Side-chain requirements for a nanobody against a Fusobacterium C-GCAxxG-C-C family protein

A helical protein surface that mixes charged and nonpolar side chains poses a double chemical problem. A binder must cover the nonpolar groups to shelter them from water, yet any polar group it buries along the way needs a replacement for the hydrogen bonds it loses. The surface considered here belongs to a C-GCAxxG-C-C family protein from Fusobacterium sp., possibly a single domain of it, and the binder is a nanobody of 118 residues. All structures and binding outcomes below come from computational prediction, and none is measured.

Target sequence: MNVKQEVQEVSVKKVIKDAEDLFGGFYCSEAVVSSIRSNFELDIPEEVIKMASGFPVGIGGAKCLCGAVSGGVLALGIFFGRSTPNDPKVKKLMELTKELHDWFKVANGKNSLCCRVLTREFDMIKAEHKEQCTLFTGLVAGKVAEIIIRELNLKNLDN

Starting nanobody sequence: QVQLVESGGGLVQPGGSLRLSCVASGFTSDKYETNWFRQAPGKEREFVAGVFSRSGSTYYADSVKGRFTVSRDDAKNTVYLQMNSLKPEDTGVYYCKRLDSLSLRVLWGQGTQVTVSS

Modelled complex:
């Protein structure tokens, strides 16, 4: 894994802010991946962000499975995924993605990952949806960064 | 530490009013959402009202629209819930919940009891 030799210290707050700032030009899934790629100084092509482009608005607008979480799953996969059939290390990734999944349901206070549930209290006001997605994008990027820091025994510069 | 503390609950007659406060202590980002939830005995916690910091937009559950109003005093890090025309079905423990990205956690207050009975 190329990432482990280059970065020893990462700011979770910077990951969060960068993801929030990227949201708008990028969708939530892309912003999460992009913030993780840059803050962990990953030696991977920028084109990997294309893999995240289909997940927004609940997978292409289908309104279920939050795109921020999907981006977080992709970002964790960069560090902990497999590219060889039958490689057992995928078991660890599935544990980490389940941790992200379960945490997000609690963190959003609505016990759901579905965009339909997460947005149902908004009347015809588009600003609330964008503001919520901005918060979720930062929240997920930050949680992903915390998981990576923990698993690789890195230092959070904010501490 | 970052904490949320609700206050302002009490016993009130039907048709009466109460104002709840949710005070946040500690540093928070300027990007947050605060929600009010309530829980009646034996029931699940339900959404009541919310506000976003950046837009100032407020939104409400259908059961409270026109009767409840959310407002803010950012200088005091406080979000208010003004509850008017209270009904017995508004009885429950009211919780404030705050989501901001820098805390990486949902913050819940301890709850404040509201009882509406004649």

Residues are numbered sequentially along each chain, without an antibody numbering scheme, and CDR1 to CDR3 are the nanobody's binding loops. Every substitution is in the nanobody. Each variant is built on the incumbent, the best design so far, and compared with it.

The first variant changes Phe52 to Asn in CDR2. The starting design has no reliable placement on the target, so the phenylalanine has no known partners. The substitution is expected to hurt, and the starting design stays. The variant cannot be placed reliably either, which leaves no contacts to explain the result.

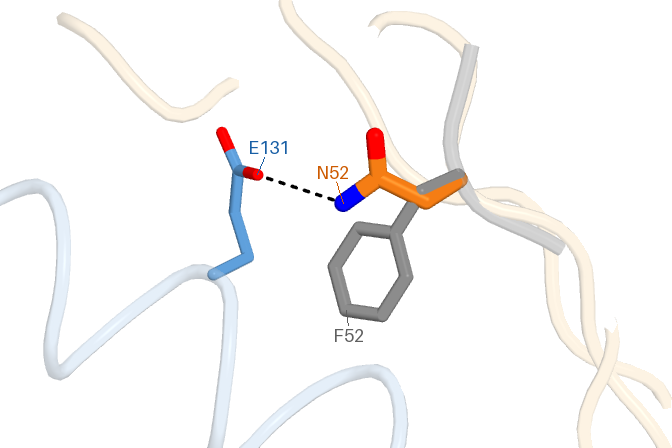
Phe52 to Asn near target Glu131, with the old binder laid onto the new pose; in the close-ups the old side chain is gray, the new one orange and target residues blue. These views use one predicted model apiece and draw its polar contacts as dashes; the text counts only contacts that most of the models share.

In CDR3, Leu99 to Tyr replaces an aliphatic side chain, likewise without assignable contacts, with a larger phenolic one. This variant is predicted to bind more weakly and is set aside. Its position on the target remains uncertain, so no structural cause can be given.

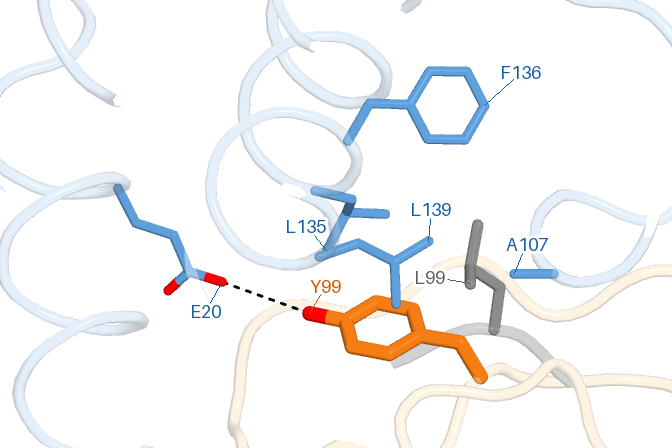
Leu99 to Tyr, with target Glu20, Ala107, Leu135, Phe136 and Leu139.

Ser101 to Phe puts an aromatic ring in place of a small CDR3 hydroxyl whose partners are also unknown. The change is predicted to diminish binding and is not kept. Again no dependable pose emerges, and the most that can be said is that added nonpolar area does not help here.

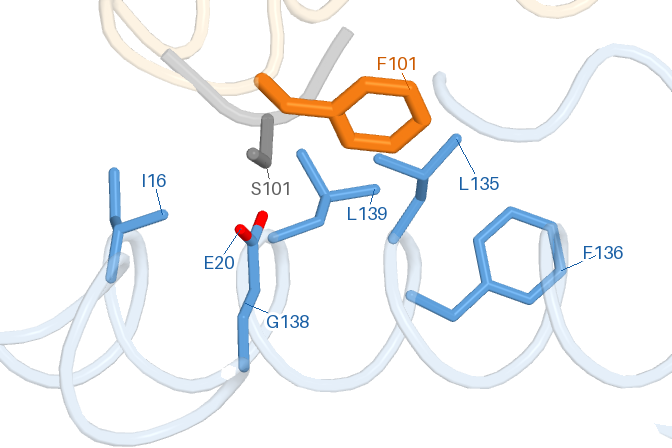
Ser101 to Phe, with target Ile16, Glu20, Leu135 and Leu139.

Further along CDR3, Val106 to Ser exchanges a branched nonpolar residue, with no established contacts, for a small polar one. The variant is predicted to bind more tightly and becomes the incumbent. The nanobody now has a defined pose, in which Ser106 hydrogen bonds to the backbone of target Ala107 through both its main chain and its hydroxyl. A smaller side chain may allow the two backbones to approach each other.

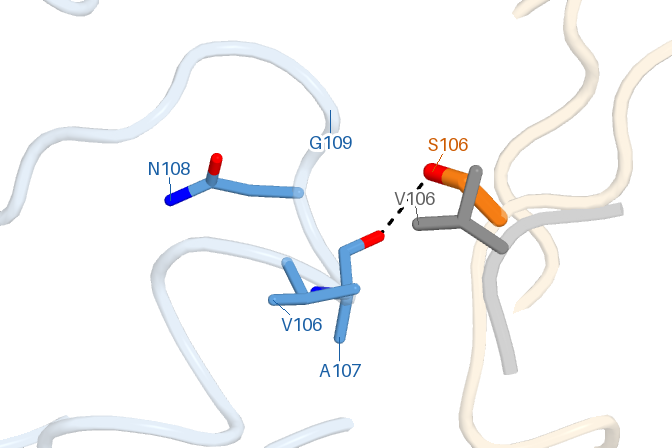
Nanobody Val106 to Ser, with target Val106, Ala107, Asn108 and Gly109.

The next variant combines Lys31 to Arg in CDR1 with Arg54 to Lys in CDR2. Lys31 forms salt bridges with target Glu20 and Asp21, while Arg54 lies against target Glu131 and has a backbone hydrogen bond to it. Together the substitutions are predicted to boost binding, and both are carried forward. Arg31 pairs with target Glu20 and Glu131 and rests on Thr134 and Leu135, whereas Lys54 only grazes Glu131. Nanobody Tyr59 also gains a hydrogen bond to target Lys110, although some other CDR2 contacts lapse. Arginine's long reach and broad guanidinium group plausibly suit the spacing of the glutamates, but neither substitution is tested alone.

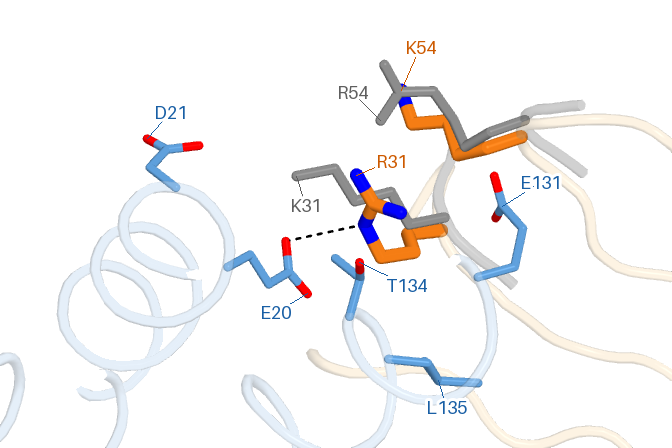
Lys31 to Arg and Arg54 to Lys, with target Glu20, Asp21, Glu131, Thr134 and Leu135.

Asp100 to Glu and Ser103 to Leu both fall in CDR3, where Asp100 brushes target Leu135 and Leu139 and Ser103 has no persistent partner. The pair is expected to help and passes into the incumbent. The new residues' own contacts do not explain why, since Glu100 merely skims target Leu139 and Leu103 stays uninvolved. In CDR2, however, Phe52 gains contact with target Leu135, and Ser55 and Ser57 gain hydrogen bonds to target Glu131 and Glu128, respectively. Some packing on target Ala107 is lost, so the effect may be an indirect reseating of the nanobody.

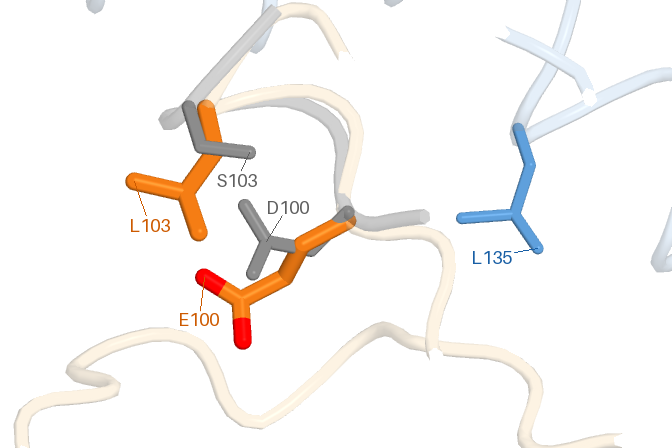
Asp100 to Glu and Ser103 to Leu, with target Leu135.

Another variant joins Thr58 to Asp in CDR2 with Leu104 to Tyr in CDR3. Thr58 hardly meets target Glu128, but Leu104 nestles against target Trp103, Leu139, Gly142 and Glu146, with a backbone hydrogen bond to Trp103. The combination is predicted to destabilize the complex and is dropped. Asp58 remains peripheral. Tyr104 keeps the backbone bond, reaches target Val12 and Ile16 and hydrogen bonds to Glu146, but gives up packing with Trp103 and Leu139. Hydrogen bonds from nanobody Ser55 and Ser57 are lost too. The ring may fit this nonpolar patch less well than leucine, though Asp58 could contribute.

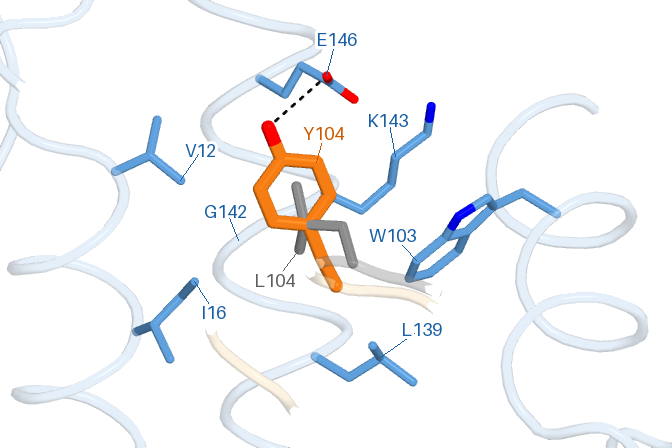
Leu104 to Tyr, with target Val12, Ile16, Trp103, Leu139 and Glu146.

Ser101 to Glu and Leu104 to Arg introduce charges into CDR3. In the incumbent, Ser101 hydrogen bonds to target Glu20 and sits against Gly138 and Leu139, while Leu104 occupies the patch beside target Trp103. This variant is predicted to bind far more weakly and is discarded. Glu101 finds a salt bridge with target Lys17 but lies close to the like charge of Glu20. Arg104 pairs with target Glu146 but no longer rests on Trp103. The new ion pairs probably fail to repay the repulsion and lost packing.

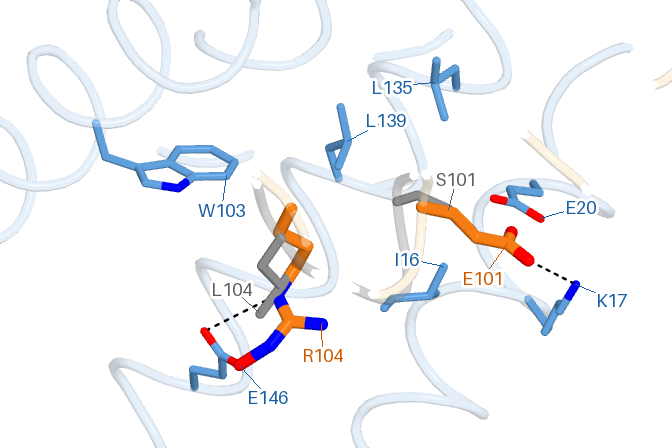
Ser101 to Glu and Leu104 to Arg, with target Ile16, Lys17, Glu20, Trp103 and Glu146.

Leu104 to Tyr returns, now with Thr58 to His, again replacing the leucine beside target Trp103 and Leu139 and the threonine that grazes Glu128. A large loss of binding is predicted, and the incumbent stands. Tyr104 once more loses that packing, this time without bonding to target Glu146, and nanobody Phe52, Ser55 and Ser57 all lose contacts. The two tyrosine variants differ only at position 58, so histidine appears worse than aspartate in this background, although its own faint contact does not show why.

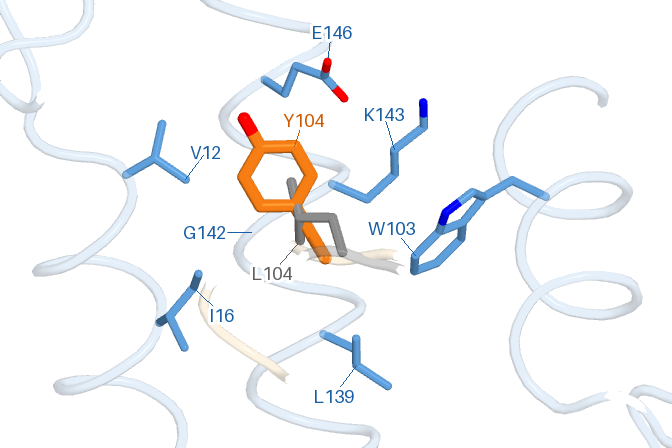
Leu104 to Tyr, with target Val12, Trp103, Leu139, Gly142 and Glu146.

Arg31 to Lys restores the original CDR1 residue and is paired with Leu102 to Phe in CDR3. Arg31 spans target Glu20 and Glu131, and Leu102 lies on target Lys13 and Ile16. These changes are expected to hurt, so neither is retained. Phe102 keeps leucine's partners, but Lys31 holds only Glu20, losing Glu131, Thr134 and Leu135. This agrees with a preference for arginine, with the reservation that nanobody Leu104 also slips off target Trp103.

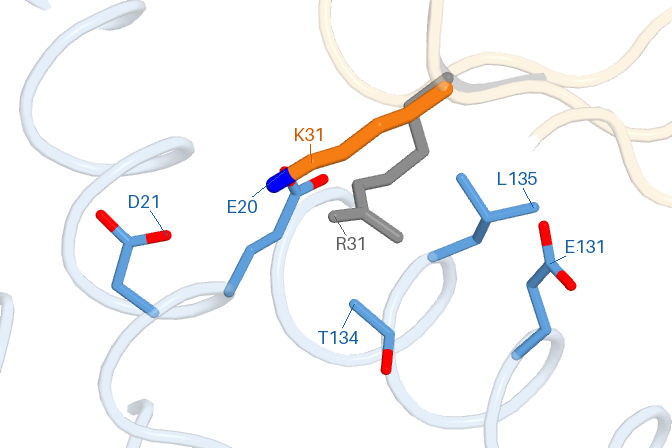
Arg31 to Lys, with target Glu20, Asp21, Glu131, Thr134 and Leu135.

Ser106 to Gly removes the side chain from the residue that hydrogen bonds to the backbone of target Ala107. Predicted binding is essentially unchanged, and the incumbent keeps its serine. Gly106 makes only glancing contact, but nanobody Lys97 now bonds to the Ala107 backbone, and framework Phe37 and Phe47 meet target Gly109 and Lys110, while a few other contacts disappear. The hydroxyl thus seems dispensable, and serine's advantage over valine may lie mainly in its size.

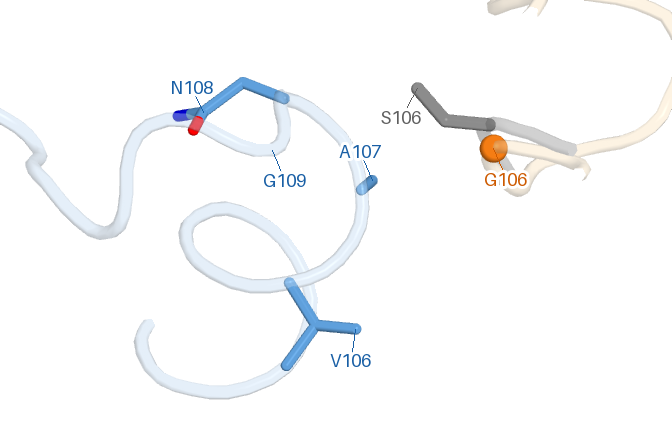
Ser106 to Gly, with target Val106, Ala107, Asn108 and Gly109.

Arg31 to Phe is combined with Tyr59 to Arg. Arg31 supplies the salt bridges to target Glu20 and Glu131, and Tyr59, in CDR2, hydrogen bonds to target Lys110 and covers Glu121, Phe122 and Glu128. The variant is predicted to bind more weakly and goes no further. Phe31 touches target Glu20, Thr134 and Leu135 but cannot form ion pairs. Arg59 keeps Phe122 and Glu128 while losing Lys110 and Glu121. Either loss of polar contact could account for the result.

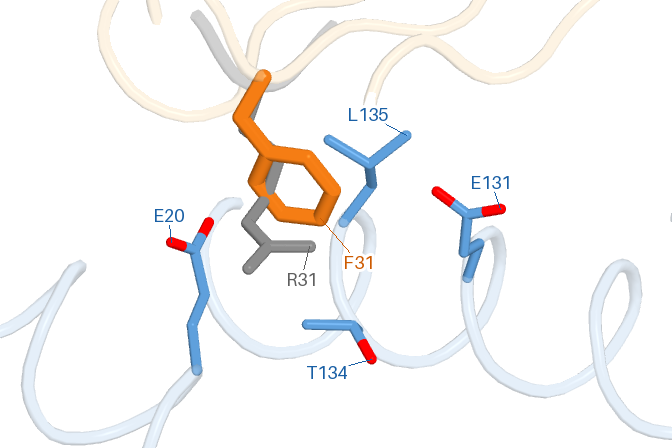
Arg31 to Phe, with target Glu20, Glu131, Thr134 and Leu135.

Ser55 to Asp in CDR2 accompanies Leu102 to Lys. Ser55 hydrogen bonds to target Glu131 through its backbone and side chain, and Leu102 rests on target Lys13 and Ile16. The pair is predicted to diminish binding sharply and is rejected. Asp55 loses those bonds and puts a negative charge beside Glu131, while Lys102 scarcely reaches Ile16. Both look unfavorable, as one replaces a donor with a like charge and the other surrenders nonpolar packing near a target lysine.

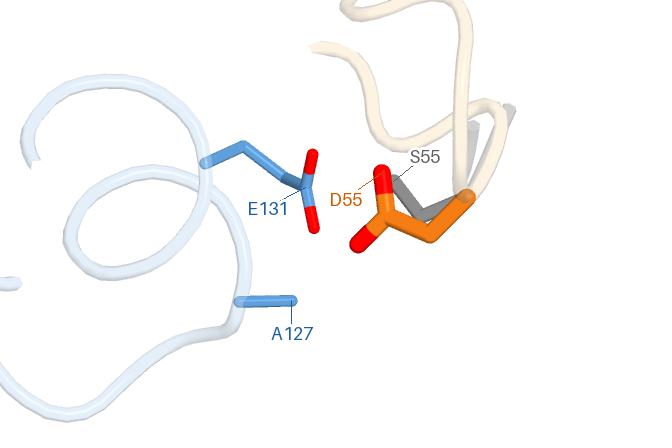
Ser55 to Asp, with target Ala127 and Glu131.

Phe52 to His and Tyr59 to Phe alter the aromatic residues of CDR2. Phe52 contacts target Phe122, Glu128, Glu131, Gln132 and Leu135, and Tyr59 reaches target Lys110 and Glu121 as well as Phe122 and Glu128. The changes are predicted to destabilize the complex and are not adopted. His52 loses Gln132 and Leu135, Phe59 loses Lys110 and Glu121, and nanobody Ser55 parts from target Glu131. The smaller, more polar ring and the missing hydroxyl may each carry some of the cost.

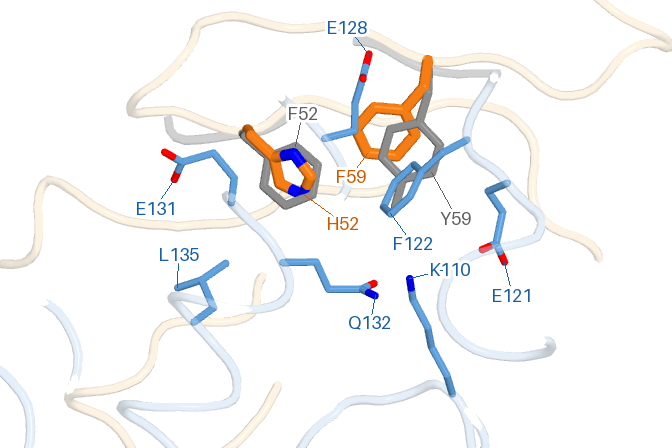
Phe52 to His and Tyr59 to Phe, with target Lys110, Glu121, Phe122, Gln132 and Leu135.

Phe52 to Gln, made alone, replaces the ring lying between target Phe122 and Leu135 with a flexible amide. It is expected to hurt, and the phenylalanine stays. Gln52 gains a hydrogen bond to the backbone of target Glu128 but loses Phe122, Gln132 and Leu135, and nanobody Ser55 no longer bonds to target Glu131. Taken with the asparagine and histidine variants, this suggests that a large nonpolar ring suits the position and helps seat its neighbor.

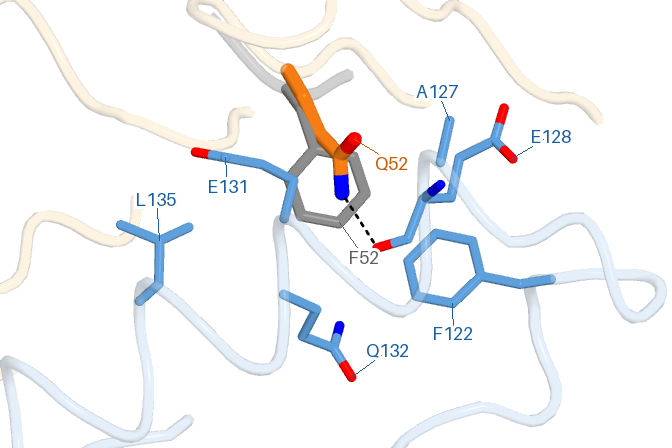
Phe52 to Gln, with target Phe122, Glu128, Glu131, Gln132 and Leu135.

Ser55 to His and Leu102 to Arg revisit the serine bonded to target Glu131 and the leucine on target Lys13 and Ile16. Much weaker binding is predicted, and the incumbent is unchanged. His55 touches Glu131 without hydrogen bonding, Arg102 retains only Ile16, and nanobody Ser57 and Tyr59 lose contact with target Glu128. Charge repulsion at position 55 is therefore probably not the whole explanation of the aspartate variant, since both variants remove serine's bonds and put a cation at position 102.

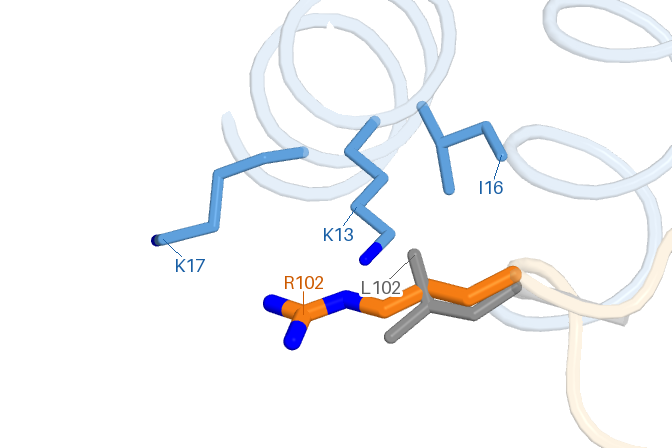
Leu102 to Arg, with target Lys13, Ile16 and Lys17.

Ser101 to Arg and Ser106 to Tyr enlarge the CDR3 residues that hydrogen bond to target Glu20 and Ala107, respectively. The variant is predicted to destabilize the complex severely and is not kept. Arg101 forms a salt bridge with Glu20 and meets target Ile16 but leaves Gly138 and Leu139. Tyr106 leans on target Asn108 and loses the bonds to Ala107, and nanobody Lys97, Leu102 and Trp108 also lose contacts. Bulk at either position probably keeps the loop from lying close, even where the charge is complementary.

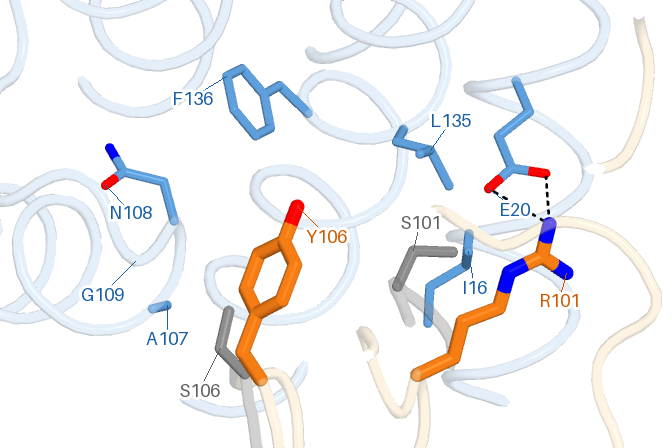
Ser101 to Arg and Ser106 to Tyr, with target Ile16, Glu20, Ala107, Asn108 and Gly109.

The best design overall carries Lys31 to Arg, Arg54 to Lys, Asp100 to Glu, Ser103 to Leu and Val106 to Ser. It is predicted to bind far more tightly than the starting design, although its modelled interface is only moderately certain.

Final nanobody sequence: QVQLVESGGGLVQPGGSLRLSCVASGFTSDRYETNWFRQAPGKEREFVAGVFSKSGSTYYADSVKGRFTVSRDDAKNTVYLQMNSLKPEDTGVYYCKRLESLLLRSLWGQGTQVTVSS

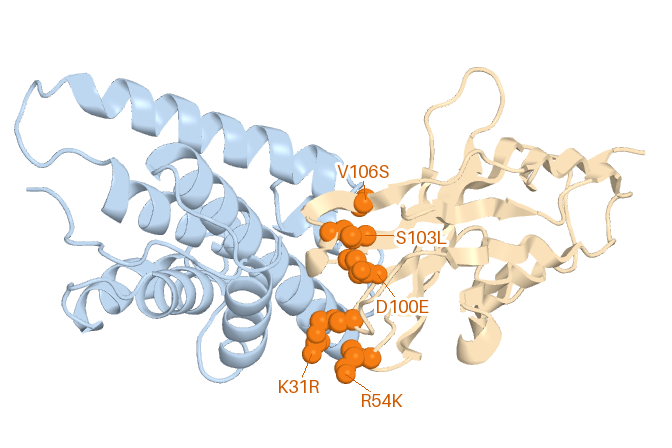
The whole final complex, with the target pale blue, the nanobody pale orange and the side chains that differ from the start as orange spheres.

The predictions favor a binder that covers this target's nonpolar patches and offers well-fitted donors to the glutamates around them. For the nonpolar patches, they favor nanobody Phe52 between target Phe122 and Leu135, Leu99 against Phe136 and Leu139, Leu102 on Ile16, and Leu104 beside Trp103. For the polar groups, they favor nanobody Arg31 across target Glu20 and Glu131, Ser55 at Glu131, Ser101 at Glu20, and Tyr59 reaching Lys110. Position 106 is best kept small, as serine or glycine, next to the backbone of target Ala107. Glu100 and Leu103 are favored as a pair, for reasons that remain unclear.

The same predictions argue against polar replacements for Phe52, bulk at positions 55, 101 and 106, acidic residues facing target glutamates, cations at position 102, and tyrosine or arginine at position 104. Much of this rests on paired substitutions and is provisional for any single residue. Across these variants, a new salt bridge or hydrogen bond is not expected to help when it comes at the price of close nonpolar packing.